# Editing a minibinder against an Amycolatopsis methanolica ester cyclase

Target, the ester cyclase: MRPRRGHRNRPLPGRRARRAEAERQFAGFFRAFRDYRVRADYLRTAGDLVVGAGTISATMRGALAGIEPTGKSFELPFACHWQVHDGLIAHERFFFDFHWMCEQLGLSTDEAGKRFTEWREVA

Starting binder, 91 residues: MKRSFESFMDELLSVEDKEKRDELTEYLALFLFILLRVFGRVTVAAIKVALNMMNAAPDRDNDKLRKAAKRFKSVFSDEEYDEAFEIVNRI

The site on the target spanned a helix and several strands. The helix displayed F26, A27 and F30 among the charged R19, E23 and R31, with R34 and D35 in the loop beyond. The strands supplied the hydrophobic V38, L43, V50, W82 and I89 and the charged R37, R39 and E92, and G87 sat in a nearby loop. The starting binder laid helices 2 and 5 against the target's helix and helix 3 across the strands.

All structures and binding outcomes here came from prediction, and none was measured. Each step edited the incumbent, meaning the best design up to that point, and was compared with it.

## The target's aromatic patches and their neighbours

Step 1, L30N+L51G, was predicted to weaken binding greatly. Binder L30 in helix 2 had rested against target F30, and L51 in helix 3 against target V38. The variant could not be placed reliably on the target. Asparagine is a polar partner for an aromatic ring and glycine has no side chain, so either edit could have been responsible.

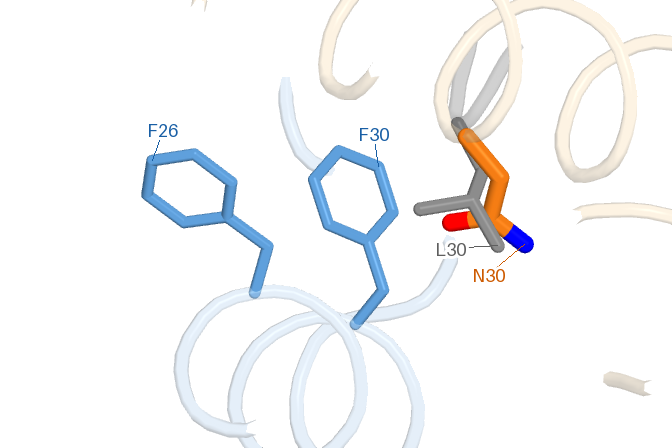
L30N near target F26 and F30, with the variant laid onto the earlier pose (old side chain gray, new one orange, target residues blue). The close-ups each come from a single predicted structure, whose polar contacts are dashed; the text goes by what most predictions agree on, which may be fewer bonds.

In step 2, with E26D+V42F, the target was predicted to be held more tightly. Binder V42, in the loop before helix 3, had touched target I89 and made a backbone hydrogen bond to G87. Phenylalanine kept both and also reached W82 and V84, plausibly filling out a hydrophobic patch.

Binder D26 stayed against target R34, met D35 and formed a salt bridge with target R37, which lost its contacts with binder P58 and D59. The credit could not be divided, and both edits were carried forward.

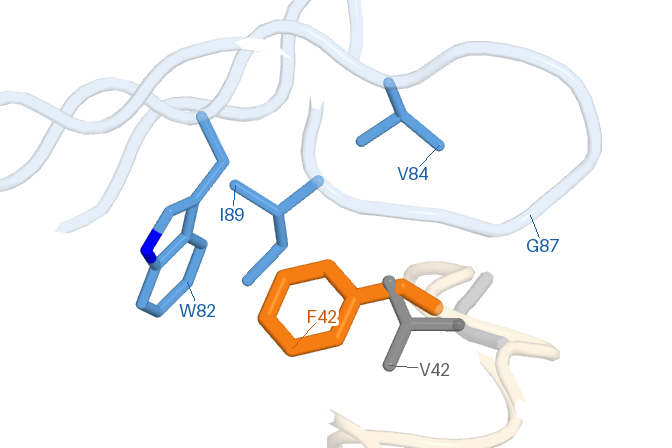
V42F with target W82, V84, G87 and I89.

Step 3, D26E+I34F+V44A, made for a far worse binder in the prediction. In the incumbent, D26 had paired with target R37, I34 had lain against target F26, and V44 had covered target T45 and V50. No dependable complex emerged. With one hydrophobic side chain enlarged, another trimmed and an acid lengthened, the cause could not be assigned.

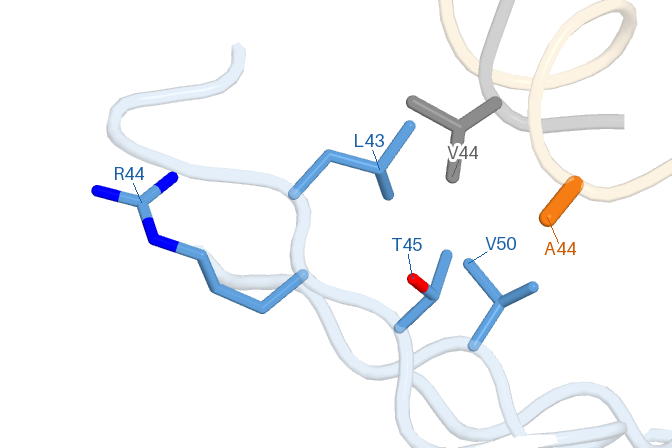
V44A with target L43, R44, T45 and V50.

With R37S+V38Y+I87K in step 4, the binder was expected to bind much less avidly. Binder R37 had lain along target F26 and I89 while pairing with E92, roles that serine is too short and uncharged to fill. Binder V38 had touched target R19 and made a backbone hydrogen bond to R18, and I87 had sat against target R19 and E23. The variant's position was too uncertain to show which change mattered.

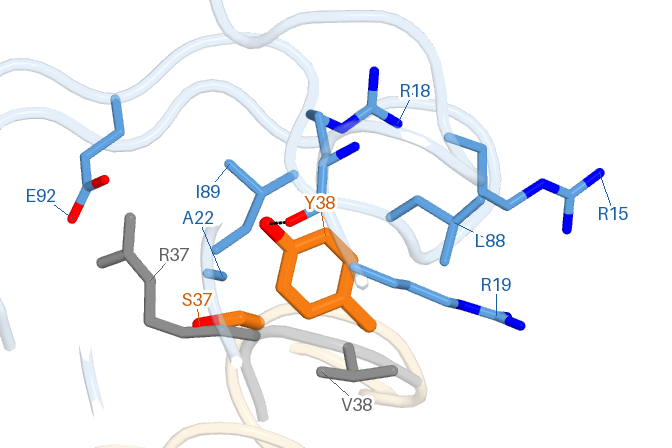
V38Y and R37S with target R15, R18, R19, A22, L88, I89 and E92.

Under N55A+I87D, step 5, the modelled interaction was strongly disfavoured, with no trustworthy pose. Binder N55 had contacted target R39, and alanine removed its polar amide. In helix 5, aspartate replaced I87 with a negative charge near target E23. Charges of both signs had now fared badly at 87, though always alongside other edits.

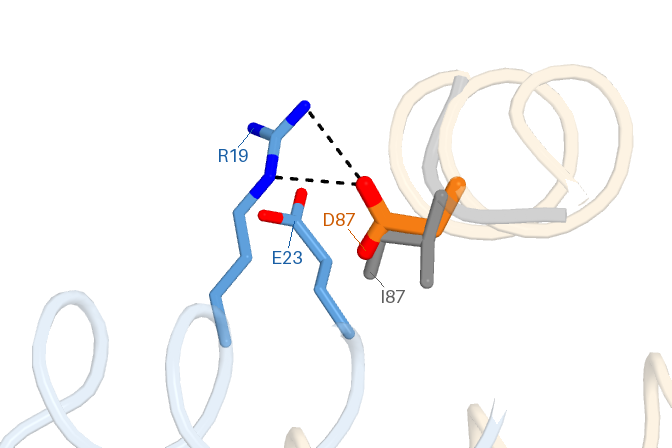
I87D with target R19 and E23.

Step 6 set V44A alone against the incumbent, and the predicted better binder was the incumbent. Valine at the start of helix 3 had covered target T45 and V50, whereas alanine only grazed T45. Elsewhere, binder L51 reached target A40 and E80 paired with target R15, but binder R41 also came near that like charge. The likeliest explanation was that a lone methyl group left the strand surface underfilled.

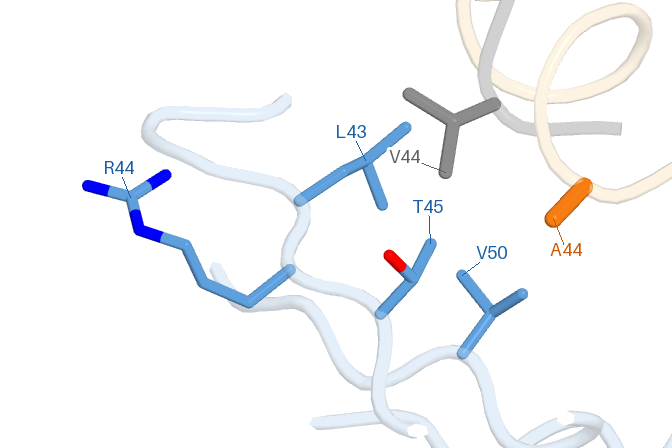
V44A with target L43, R44, T45 and V50.

## Helix 2 and the loop that follows it

Step 7, V38Q+F39K+F42S, sharply weakened predicted binding and left no credible placement. Binder V38 had lain against target R19, F39 against target R15, and F42 across W82, V84 and I89. All three became polar. Serine could hardly cover the same patch, and lysine put a positive charge near an arginine, but neither effect was isolated.

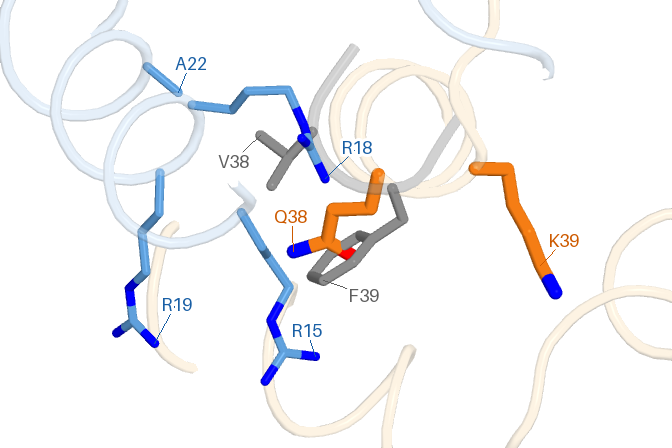
V38Q and F39K near target R15, R18, R19 and A22, with the variant laid onto the earlier pose.

In step 8, F33M+P58L+S74E was computed to hold the target more tightly. Binder M33 touched target F26 and F30, as phenylalanine had. At the end of helix 3, P58 had only brushed target R37 and R39, while leucine settled against D35 and R37. Position 74 had no lasting target contact before or after.

The binder also shifted, bringing its A29 onto target F30 and its L30 onto A27. D26 left target D35 and R37 for a salt bridge with R34, and V44 came off V50. Flexible methionine may have let helix 2 sit closer, although no edit was tested alone. All three entered the incumbent.

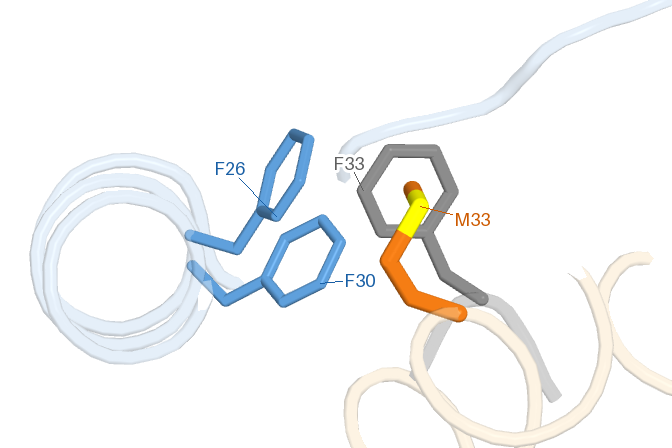
F33M with target F26 and F30.

Step 9, A29L, made for a much worse predicted binder. Binder A29 had sat directly against target F30, and with leucine the complex was no longer well defined. This single edit suggested that the gap between helix 2 and the ring had room for a methyl group but not for a large, branched side chain.

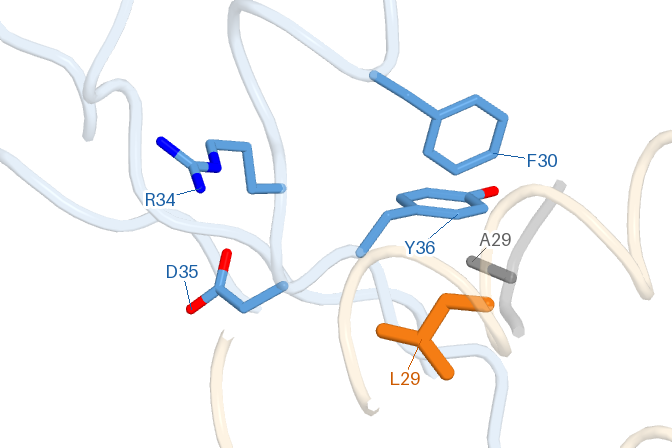
A29L with target F30, R34, D35 and Y36.

With I34F alone in step 10, the binder was predicted to bind far less avidly. Binder I34 now lay against target E23, and the variant found no convincing pose. Both residues are hydrophobic, so the trouble was probably the size and rigidity of the ring. The same edit may have contributed to the loss in step 3.

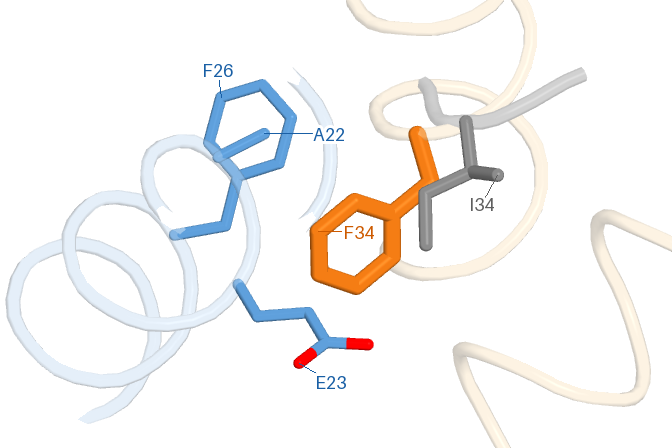
I34F with target A22, E23 and F26.

## Helix 3 on the strands, and the edges of the site

Under K48L+L51K+I91N in step 11, the computed interaction was heavily disfavoured. Binder K48 had leaned on target L43, L51 on target V38, and the terminal I91 on target E23. Lysine at 51 put a charge on a hydrophobic contact, a plausible culprit, but the edits came together and the variant had no reliable pose to inspect.

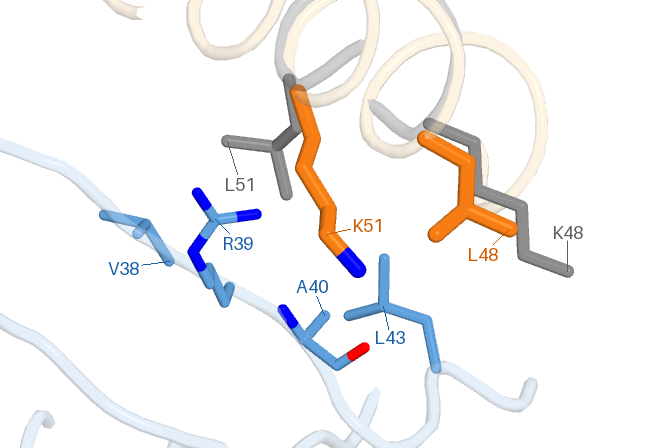
L51K and K48L near target V38, R39, A40 and L43, with the variant laid onto the earlier pose.

Step 12 compared E23Y+K48I+E79S with the incumbent, and the prediction preferred the incumbent by a wide margin. Binder I48 kept lysine's contact with target L43 and added T45. Binder E23 had only skimmed target R34, and neither Y23 nor either residue at 79 made steady contact.

The pose moved, so that binder V44 reached target V50 and I47 reached W82. Meanwhile, binder A29 left target F30, L30 left A27, and D26 switched from target R34 back to R37. Extra contact on the strands apparently did not make up for unseating helix 2.

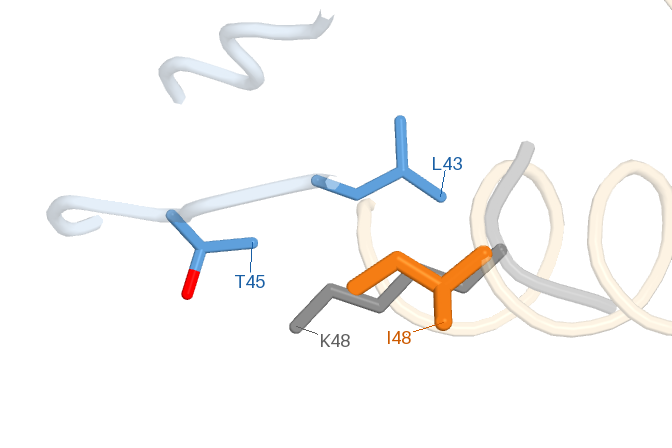
K48I with target L43 and T45, with the old binder laid onto the new pose.

Step 13 applied V44A to the current incumbent and greatly weakened predicted binding. Valine had touched target L43 and R44, while alanine kept only L43. The binder shifted, and its L30 again lost target A27. Together with step 6, this suggested that bulk at 44 helped to seat the binder, with effects reaching as far as helix 2.

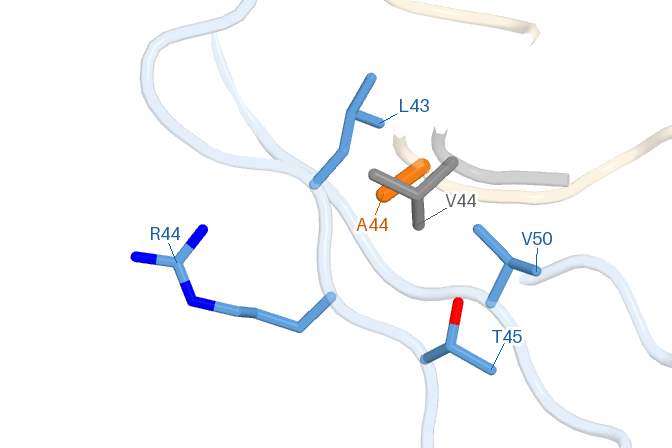
V44A with target L43, R44, T45 and V50.

With V38D in step 14, the target was predicted to be held about as tightly as before. Binder V38, at the end of helix 2, had made only glancing contact with target R19 and L88. Aspartate lay against R19 but also near the like charge of target E23, and binder D26 gained contact with R34. Attraction and repulsion may have roughly cancelled. The incumbent kept its valine.

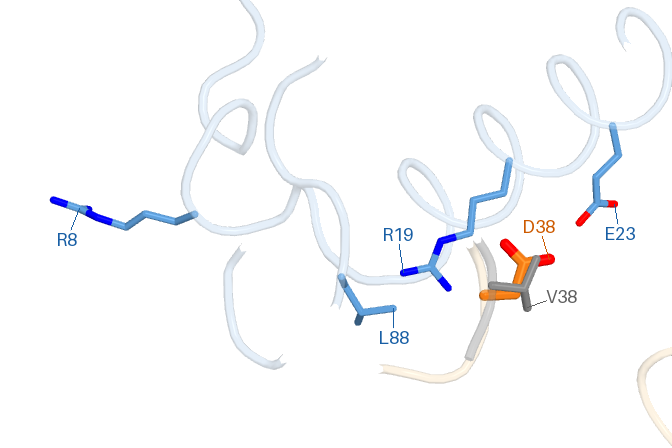
V38D with target R8, R19, E23 and L88.

Step 15, L58Y+D59W, made for a far worse binder as modelled. Binder L58 had touched target D35 and R37, and tyrosine lay on target R37 and R39 instead. Tryptophan gave up D59's salt bridge to target R37 and found no steady partner.

The pose shifted, and binder V38 reached target A22 while D26 returned to target D35 and R37. As in step 12, helix 2 lost its A29 contact with target F30, its L30 contact with A27 and its salt bridge to R34. The missing charge, the added bulk or both could have caused the move.

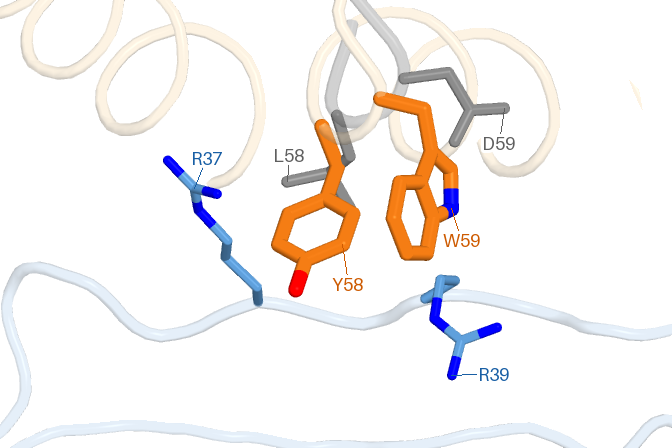
L58Y and D59W with target R37 and R39, with the old binder laid onto the new pose.

With E23R+K48G+L51F in step 16, the binder was expected to bind much less avidly, and its placement was unresolved. Binder R23 reversed a charge near target R34, G48 removed the side chain that had met target L43, and F51 put a ring where leucine had met target V38. Each was a plausible liability, and glycine also tends to destabilise helices.

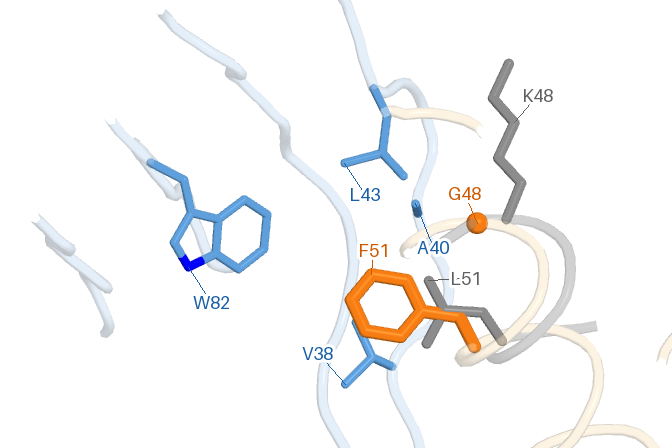
L51F and K48G with target V38, A40, L43 and W82.

## Around target G87, R34 and V38

Under E23Q+R41T, step 17, the predicted interaction was strongly disfavoured, and no pose could be trusted. Binder E23 had only a marginal contact with target R34, and R41 bonded to target G87 through its backbone, which threonine could in principle also do. The contacts did not explain so large a loss.

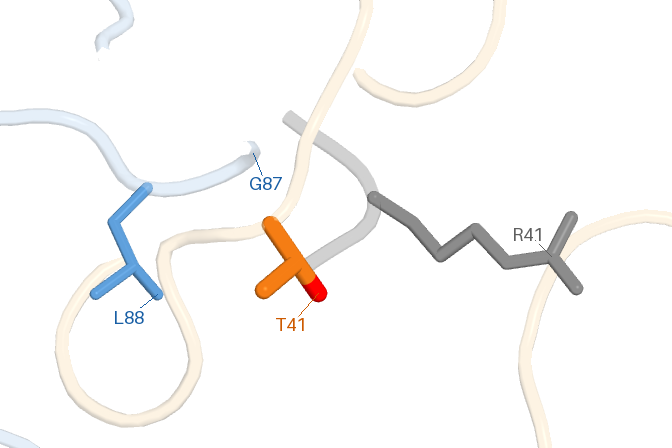
R41T with target G87 and L88.

Step 18 set D26E against the incumbent, and the predicted better binder was the variant. Binder D26 had formed a salt bridge with target R34. Glutamate kept it, paired with R31 as well, and lay against F30 and R31. Binder E19 also gained a bridge to target R34, and V44 regained V50.

The extra methylene probably gave the acid enough reach for both arginines, and the edit was carried forward. It restored the starting residue, which hinted that V42F had driven the gain in step 2, although the pose had changed since then.

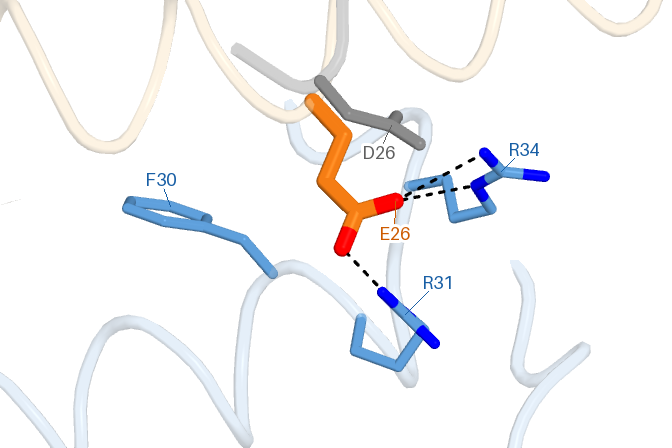
D26E with target F30, R31 and R34.

Step 19, L51P, severely weakened predicted binding and gave no dependable complex. Binder L51 had covered target V38 from the middle of helix 3. Proline offers less hydrophobic reach and cannot donate the backbone hydrogen bond that a helix needs. Glycine, lysine and phenylalanine here had also accompanied large losses, consistent with a need for a helix-friendly aliphatic residue, but only proline was tested alone.

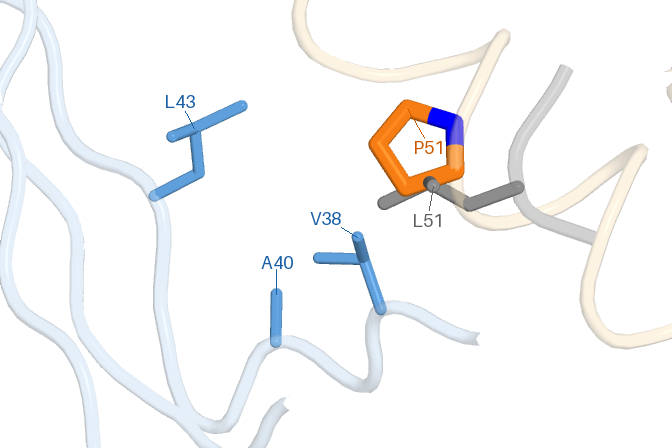
L51P with target V38, A40 and L43.

## What the target wants

The best design overall came from step 18: MKRSFESFMDELLSVEDKEKRDELTEYLALFLMILLRVFGRFTVAAIKVALNMMNAALDRDNDKLRKAAKRFKEVFSDEEYDEAFEIVNRI

It differed from the start by F33M+V42F+P58L+S74E and was predicted to bind far better, with a confidently modelled interface.

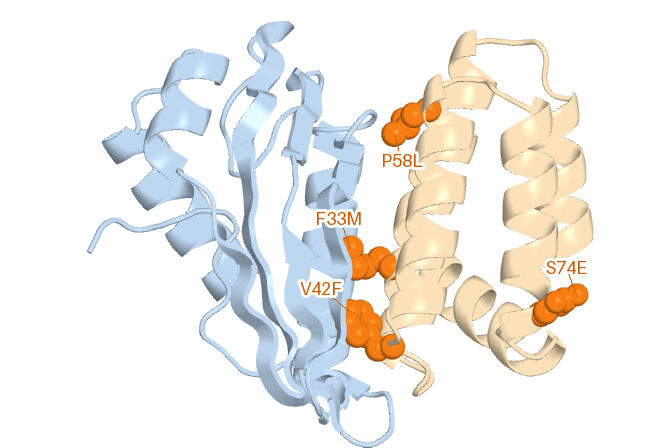
The whole final complex, with the target pale blue, the binder pale orange and the side chains that differ from the start as orange spheres.

The predictions favoured a close fit of binder helix 2 against target F26, A27 and F30, using a small residue at 29, leucine at 30 and methionine at 33, with isoleucine preferred to a ring at 34. Around that core, the best design matched charges: binder E26 with target R31 and R34, E19 with R34, binder R37 with target E92, and D59 with target R37. Of these, only glutamate at 26 was supported by a single edit.

On the strands, the favoured binder placed an aromatic F42 against target W82 and I89, with its loop backbone bonded to G87. Helix 3 supplied V44, I47 and K48 around target L43, L51 and the hydrogen-bonding N55 at target V38, and L58 against target D35 and R37. Binder I87 and I91 rested on target E23, while position 38 tolerated aspartate without benefit.

The clearest things to avoid, according to the predictions, were leucine at 29, phenylalanine at 34, alanine at 44 and proline at 51. Variants that drew helix 2 away from target A27 and F30 also fared much worse, even when they added contacts elsewhere.